# Reshaping a nanobody against a DUF86 protein

Our target was a DUF86 domain-containing protein from Ignavibacteria, possibly just one domain of it. The site was almost entirely helical, mixing hydrocarbon side chains with charged and polar ones.

The target sequence: MGNEDRIRILHMIDAAVEALSFIDDVDKKIFSQSRILILSVIKDIEIIGEAASKISEETKLLYSEIPWKDIVGMRNRLIHGYFDVNINLVWNTTKNNLPPLIKSLKEIITKENE

The starting nanobody, 118 residues long: QVQLVESGGGLVQPGGSLRLSCAASGFTLSEASMNWYRQVPGQGLEWVTSIGPSGVKIYADSVKGRFTVSRDNPKSTVSLQMNSLKPEDTGVYYCMALQTRGSFYYHWGQGTQVTVSS

The two are predicted to dock like this:
Amino acid sequence: MGNEDRIRILHMIDAAVEALSFIDDVDKKIFSQSRILILSVIKDIEIIGEAASKISEETKLLYSEIPWKDIVGMRNRLIHGYFDVNINLVWNTTKNNLPPLIKSLKEIITKENE
Amino acid sequence: QVQLVESGGGLVQPGGSLRLSCAASGFTLSEASMNWYRQVPGQGLEWVTSIGPSGVKIYADSVKGRFTVSRDNPKSTVSLQMNSLKPEDTGVYYCMALQTRGSFYYHWGQGTQVTVSS
């Protein structure tokens, strides 16, 4: 795995951890009413998708258990325009999909640092 | 004012060790990805290592096993322990902070010279 892909995976981990921190001890109702929280999580999702889009095909094949295509497309499914945000889907994606992604990405880095 | 100040560079023989320090001010270190880059004369900047806010560390292949990055968030410092130094490690080492929230900024230090020569 190349150095640039290591950096991209680190950025994916950091953005995903940050997104989860924004909703820690926050219920869905409070999240849905907070423009700052929504935009903050969306920004982190965009960082994750952008980094994933630049991961090399070699790395994607080596770690094919990661749903790279779904990650790259994640931002587009959540946001249909500059102001058209699917808040429920943003919440569910963050709450349910980011924790297992973080675990898988950390396992990759552990193997690569050996 | 955001400020990064590197220190700990110097002249060392091959096989020796140095510990670089990066003192940070004007931002919350614990929220930033902290990075070390080096400039080898006649070449572009080369990425060396990063440590994320989550504590995850990554290394370039050329330094893996020899260098260790760490952060001390209460003291607002990042350190780079460099062991088994080679002449190829010679360069100016820069600390760089990357923040993704609010005002998204790359902040660079001034650099510290590391010279590895026999």

Numbering ran sequentially along each chain, without an antibody scheme. Every structure and binding effect here was computed, and however believable, none was measured.

At the outset, the binder's CDR2 lay across target L10, D14 and I109, CDR3 reached H11, F22 and I47, and the framework met both ends of the target chain. Each round made one swap in the parent sequence, meaning the best design up to then.

## Round 1: P53M

We began in CDR2 with P53M, and predicted affinity rose sharply. The proline had rested against target D14. Methionine kept that contact and added a hydrogen bond to D14 from its backbone. Proline has no backbone NH to donate, so freeing that group probably contributed. M53 joined the parent sequence.

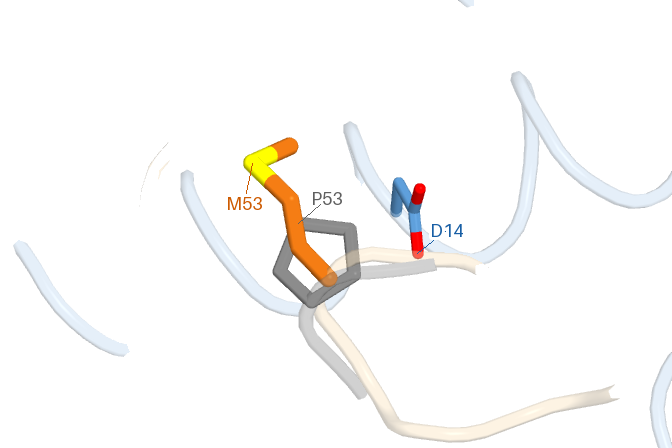
P53M beside target D14, with the old side chain gray, the new one orange and target residues blue. These views use one predicted model apiece and draw its polar contacts as dashes; the text counts only contacts that most of the models share.

## Round 2: I58E

I58E, also in CDR2, was predicted to weaken binding severely. Isoleucine had nestled against target R6, I7, L10 and I109, whereas the glutamate variant could not be placed reliably. You might expect R6 to welcome an acid, but the surroundings were mostly hydrocarbon, where burying a charge was probably costly. We kept I58.

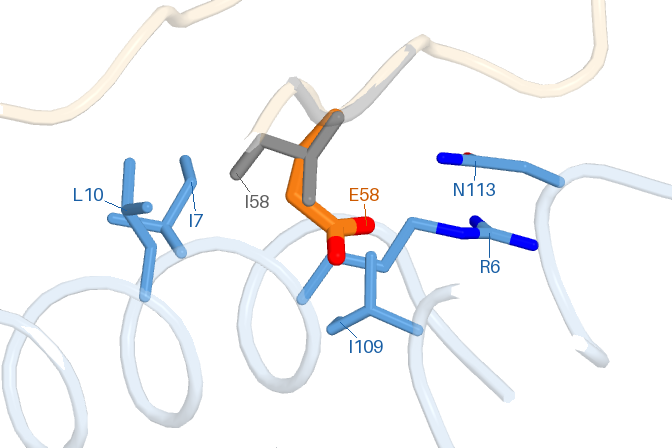
The I58E variant laid onto the earlier pose, with target R6, I7, L10, I109 and N113.

## Round 3: S54R

With S54R in CDR2, predicted affinity fell steeply. Serine had donated a backbone hydrogen bond to target D14. Arginine lost it and merely leaned on V17, forming no salt bridge to compensate. A nearby acid was evidently not enough to make a positive charge useful, and S54 stayed.

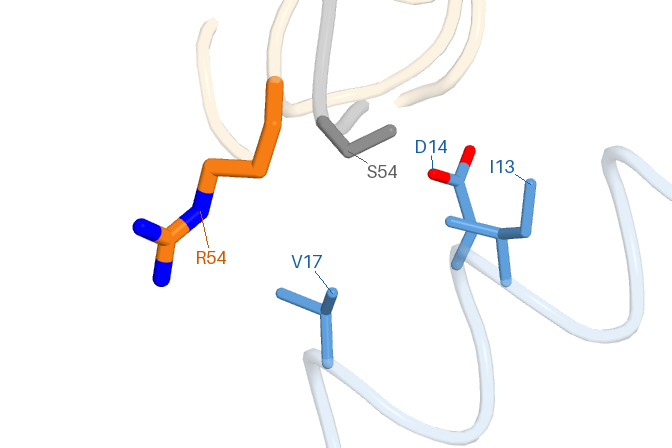
S54R with target I13, D14 and V17.

## Round 4: S50Q

S50Q, at the start of CDR2, brought a large drop in predicted affinity. Serine had only grazed target L10, and glutamine found no stable partner. The binder shifted, separating its V56 from target K106 and its L98 from target H11. There may have been no room for the longer side chain, and the swap was dropped.

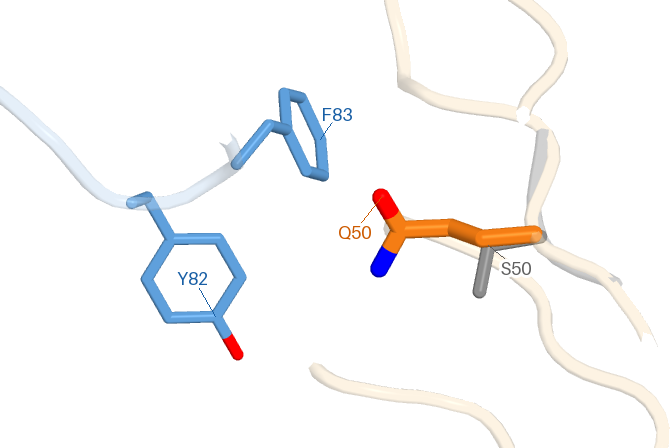
S50Q with the old binder laid onto the new pose, showing target Y82 and F83.

## Round 5: S33Y

Over in CDR1, S33Y was predicted to weaken binding. Serine had brushed target L10 and D14, while tyrosine pressed against both and against H11. Elsewhere, though, binder V56 lost target K106 and binder L98 lost H11. The ring perhaps made its contacts at its neighbours' expense, so we kept serine.

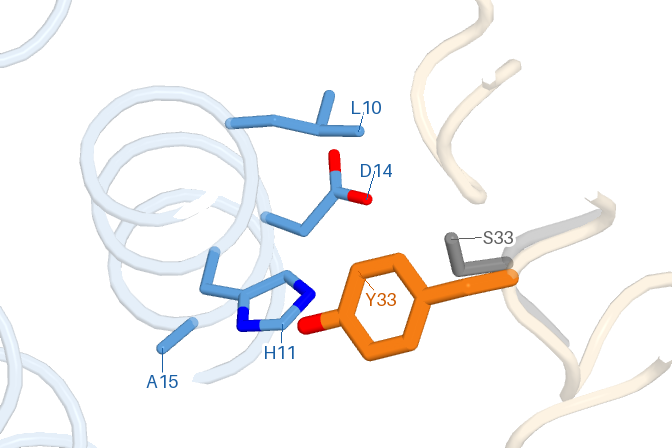
S33Y among target L10, H11, D14 and A15.

## Round 6: V56L

Predicted affinity fell with V56L in CDR2. Valine had touched target L10, I13, K106 and I109, but leucine held only L10 and I109. Both are hydrophobic, so shape was the likely difference, with the compact valine fitting better. The parent sequence was unchanged.

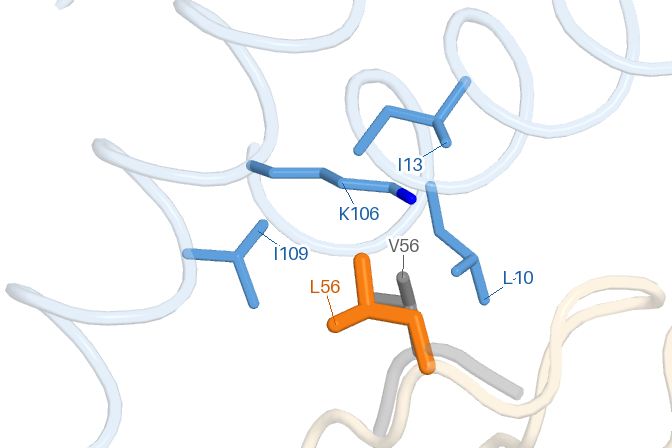
V56L with target L10, I13, K106 and I109.

## Round 7: L98F

In CDR3, L98F was predicted to strengthen binding. Both side chains lay against target H11, though a flat ring may suit histidine better. Binder R101 also gained contacts with target S40 and K43, including a hydrogen bond to the S40 backbone, so some benefit may have come from settling the loop. We carried F98 forward.

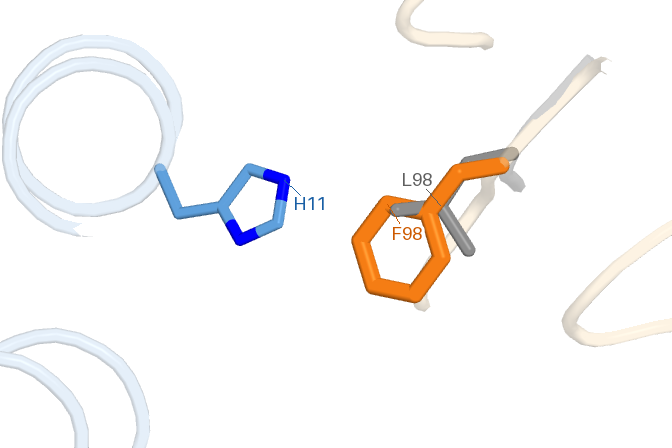
L98F next to target H11.

## Round 8: V56F

V56F lowered predicted affinity. Phenylalanine reached target K106 and I109 but gave up valine's contacts with L10 and I13. Like leucine, the bigger side chain touched less of the patch, again suggesting a snug space. Valine remained.

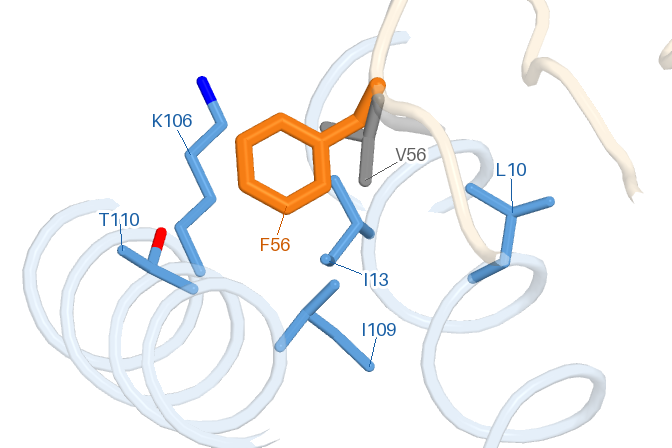
V56F with target L10, I13, K106, I109 and T110.

## Round 9: S54Y

Predicted affinity rose with S54Y. Serine's hydrogen bonds to target D14 disappeared, as did the contact between binder V56 and target K106. In exchange, tyrosine spread across D14, V17 and E18. Covering that stretch of helix apparently outweighed the losses, and Y54 entered the parent sequence.

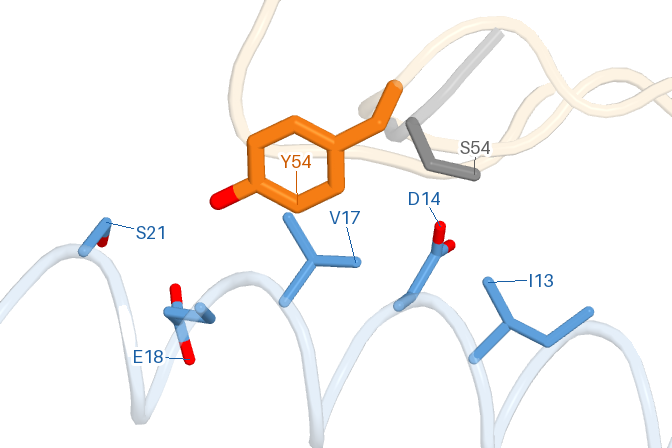
S54Y with target I13, D14, V17, E18 and S21.

## Round 10: Y54G

Y54G was predicted to weaken binding. Where tyrosine had covered target D14, V17 and E18, glycine scarcely reached D14. That supported the idea that the side chain itself was contributing, and we kept it.

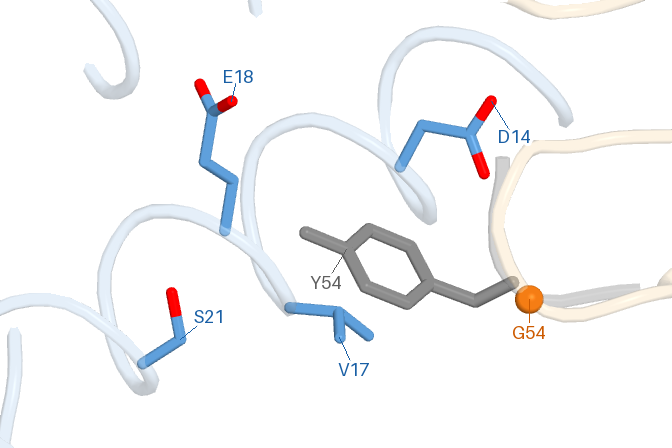
Y54G with target D14, V17, E18 and S21.

## Round 11: M53Y

When M53Y was tried, predicted affinity fell. Tyrosine preserved both the backbone hydrogen bond and the packing with target D14, but binder V56 lost target I109. So the backbone bond was not the whole story. Flexible methionine may have fitted without disturbing the rest of CDR2, and it stayed.

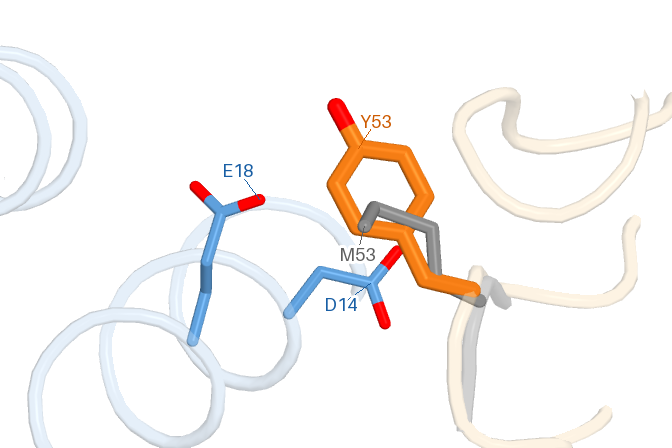
M53Y near target D14 and E18.

## Round 12: Y54H

Y54H sent predicted affinity sharply down. Histidine retained target V17 but lost tyrosine's contacts with D14 and E18, so a smaller, more polar ring seemed a poor substitute. The contacts did not explain why it fared worse than glycine. Y54 was retained.

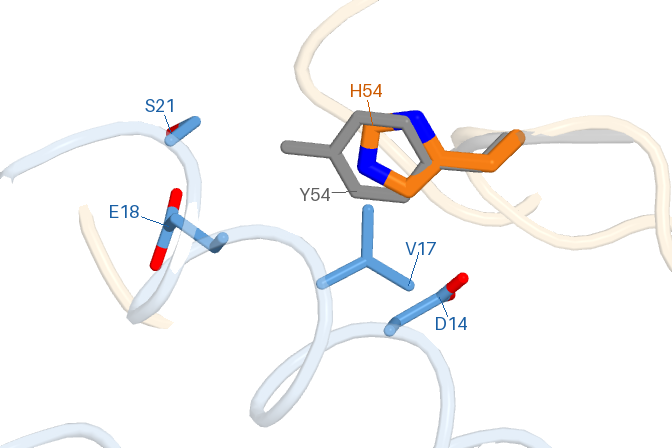
Y54H with target D14, V17, E18 and S21.

## Round 13: T100F

Back in CDR3, T100F left predicted affinity about level. Threonine had touched target I47, and phenylalanine added H11, D14 and A15. Next door, however, binder R101 lost its contacts with target E18 and F22 and its hydrogen bond to the S40 backbone. Gains and losses may have cancelled, and T100 stayed.

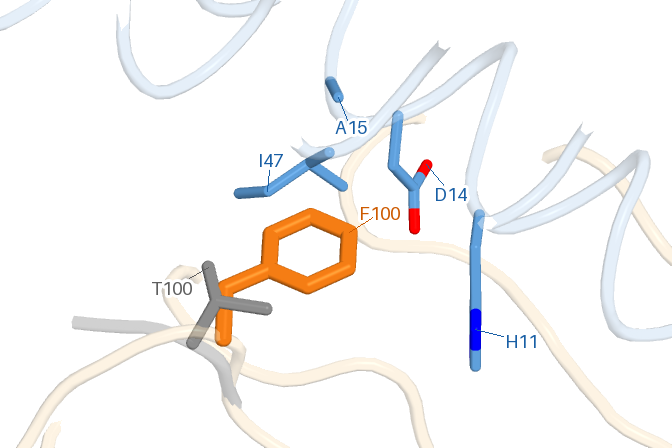
T100F with target H11, D14, A15 and I47.

## Round 14: S33N

S33N made little difference to predicted binding. Serine had by now been skimming target H11 and D14, and asparagine skimmed those and L10. This CDR1 position seemed to tolerate a modest polar residue better than tyrosine's bulk. We left it as serine.

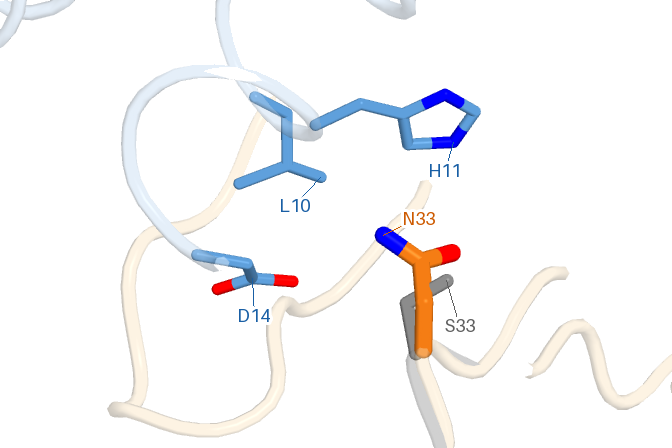
S33N near target L10, H11 and D14.

## Round 15: Y54D

Y54D was predicted to weaken binding greatly. Aspartate formed a salt bridge with target K106, and binder V56 regained that residue too. But tyrosine's packing was gone, and the new negative charge sat close to target D14. Binder R101 also lost its hold on target S40, K43 and D44. Repulsion and lost contacts probably outweighed the new bridge, so tyrosine stayed.

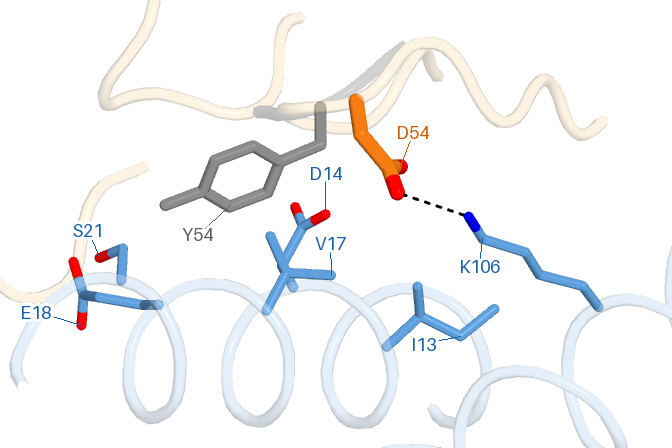
Y54D with target I13, D14, V17, E18, S21 and K106.

## Round 16: I51V

With I51V in CDR2, predicted affinity was essentially unchanged. Both residues made only glancing contact with target L10, so trimming the side chain presumably altered little at the interface. The parent sequence kept I51.

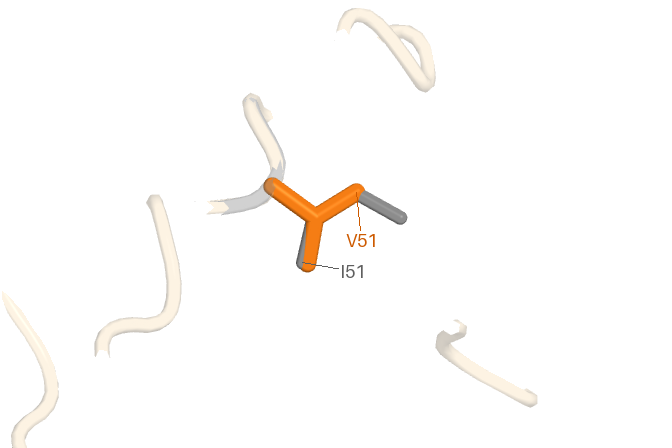
I51V, with no target residue close enough to be drawn.

## The resulting design

The best design overall carried P53M, L98F and S54Y. It was predicted to bind far more strongly than the starting nanobody, with a confidently modelled interface.

Its sequence: QVQLVESGGGLVQPGGSLRLSCAASGFTLSEASMNWYRQVPGQGLEWVTSIGMYGVKIYADSVKGRFTVSRDNPKSTVSLQMNSLKPEDTGVYYCMAFQTRGSFYYHWGQGTQVTVSS

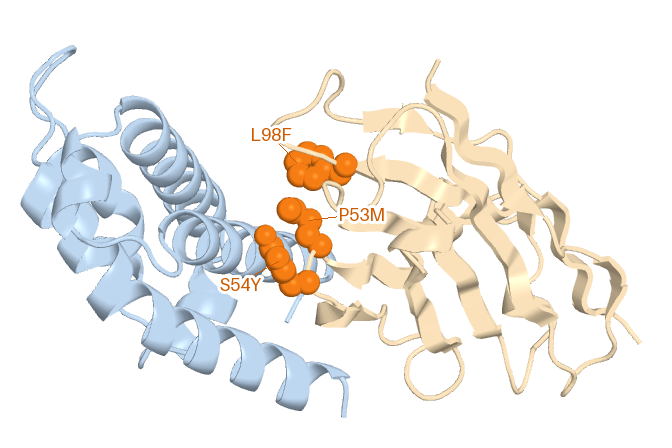
The whole final complex, with the target pale blue, the binder pale orange and side chains that differ from the start as orange spheres.

## What this target wants

So what did the predictions favor? In CDR2, they favored compact hydrophobic side chains, V56 and I58, against the target patch of I7, L10, I13 and I109. Beside target D14, they preferred a flexible methionine at binder position 53, with its backbone free to donate a hydrogen bond. At 54, they preferred a broad, neutral tyrosine covering target D14, V17 and E18.

In CDR3, they favored aromatic F98 against target H11. Binder R101, never swapped, formed salt bridges with target E18 and D44 and a hydrogen bond to the S40 backbone. Also untested were the framework contacts: binder W47 on target N3, R6 and I7, binder D61 paired with R6, and binder K64 at the target's C-terminal end.

The predictions argued against a charge at 54 or 58, histidine or glycine at 54, larger side chains at 56, glutamine at 50, and tyrosine at 33 or 53. Above all, they favored side chains that fitted their own patch while leaving their neighbours' contacts largely intact.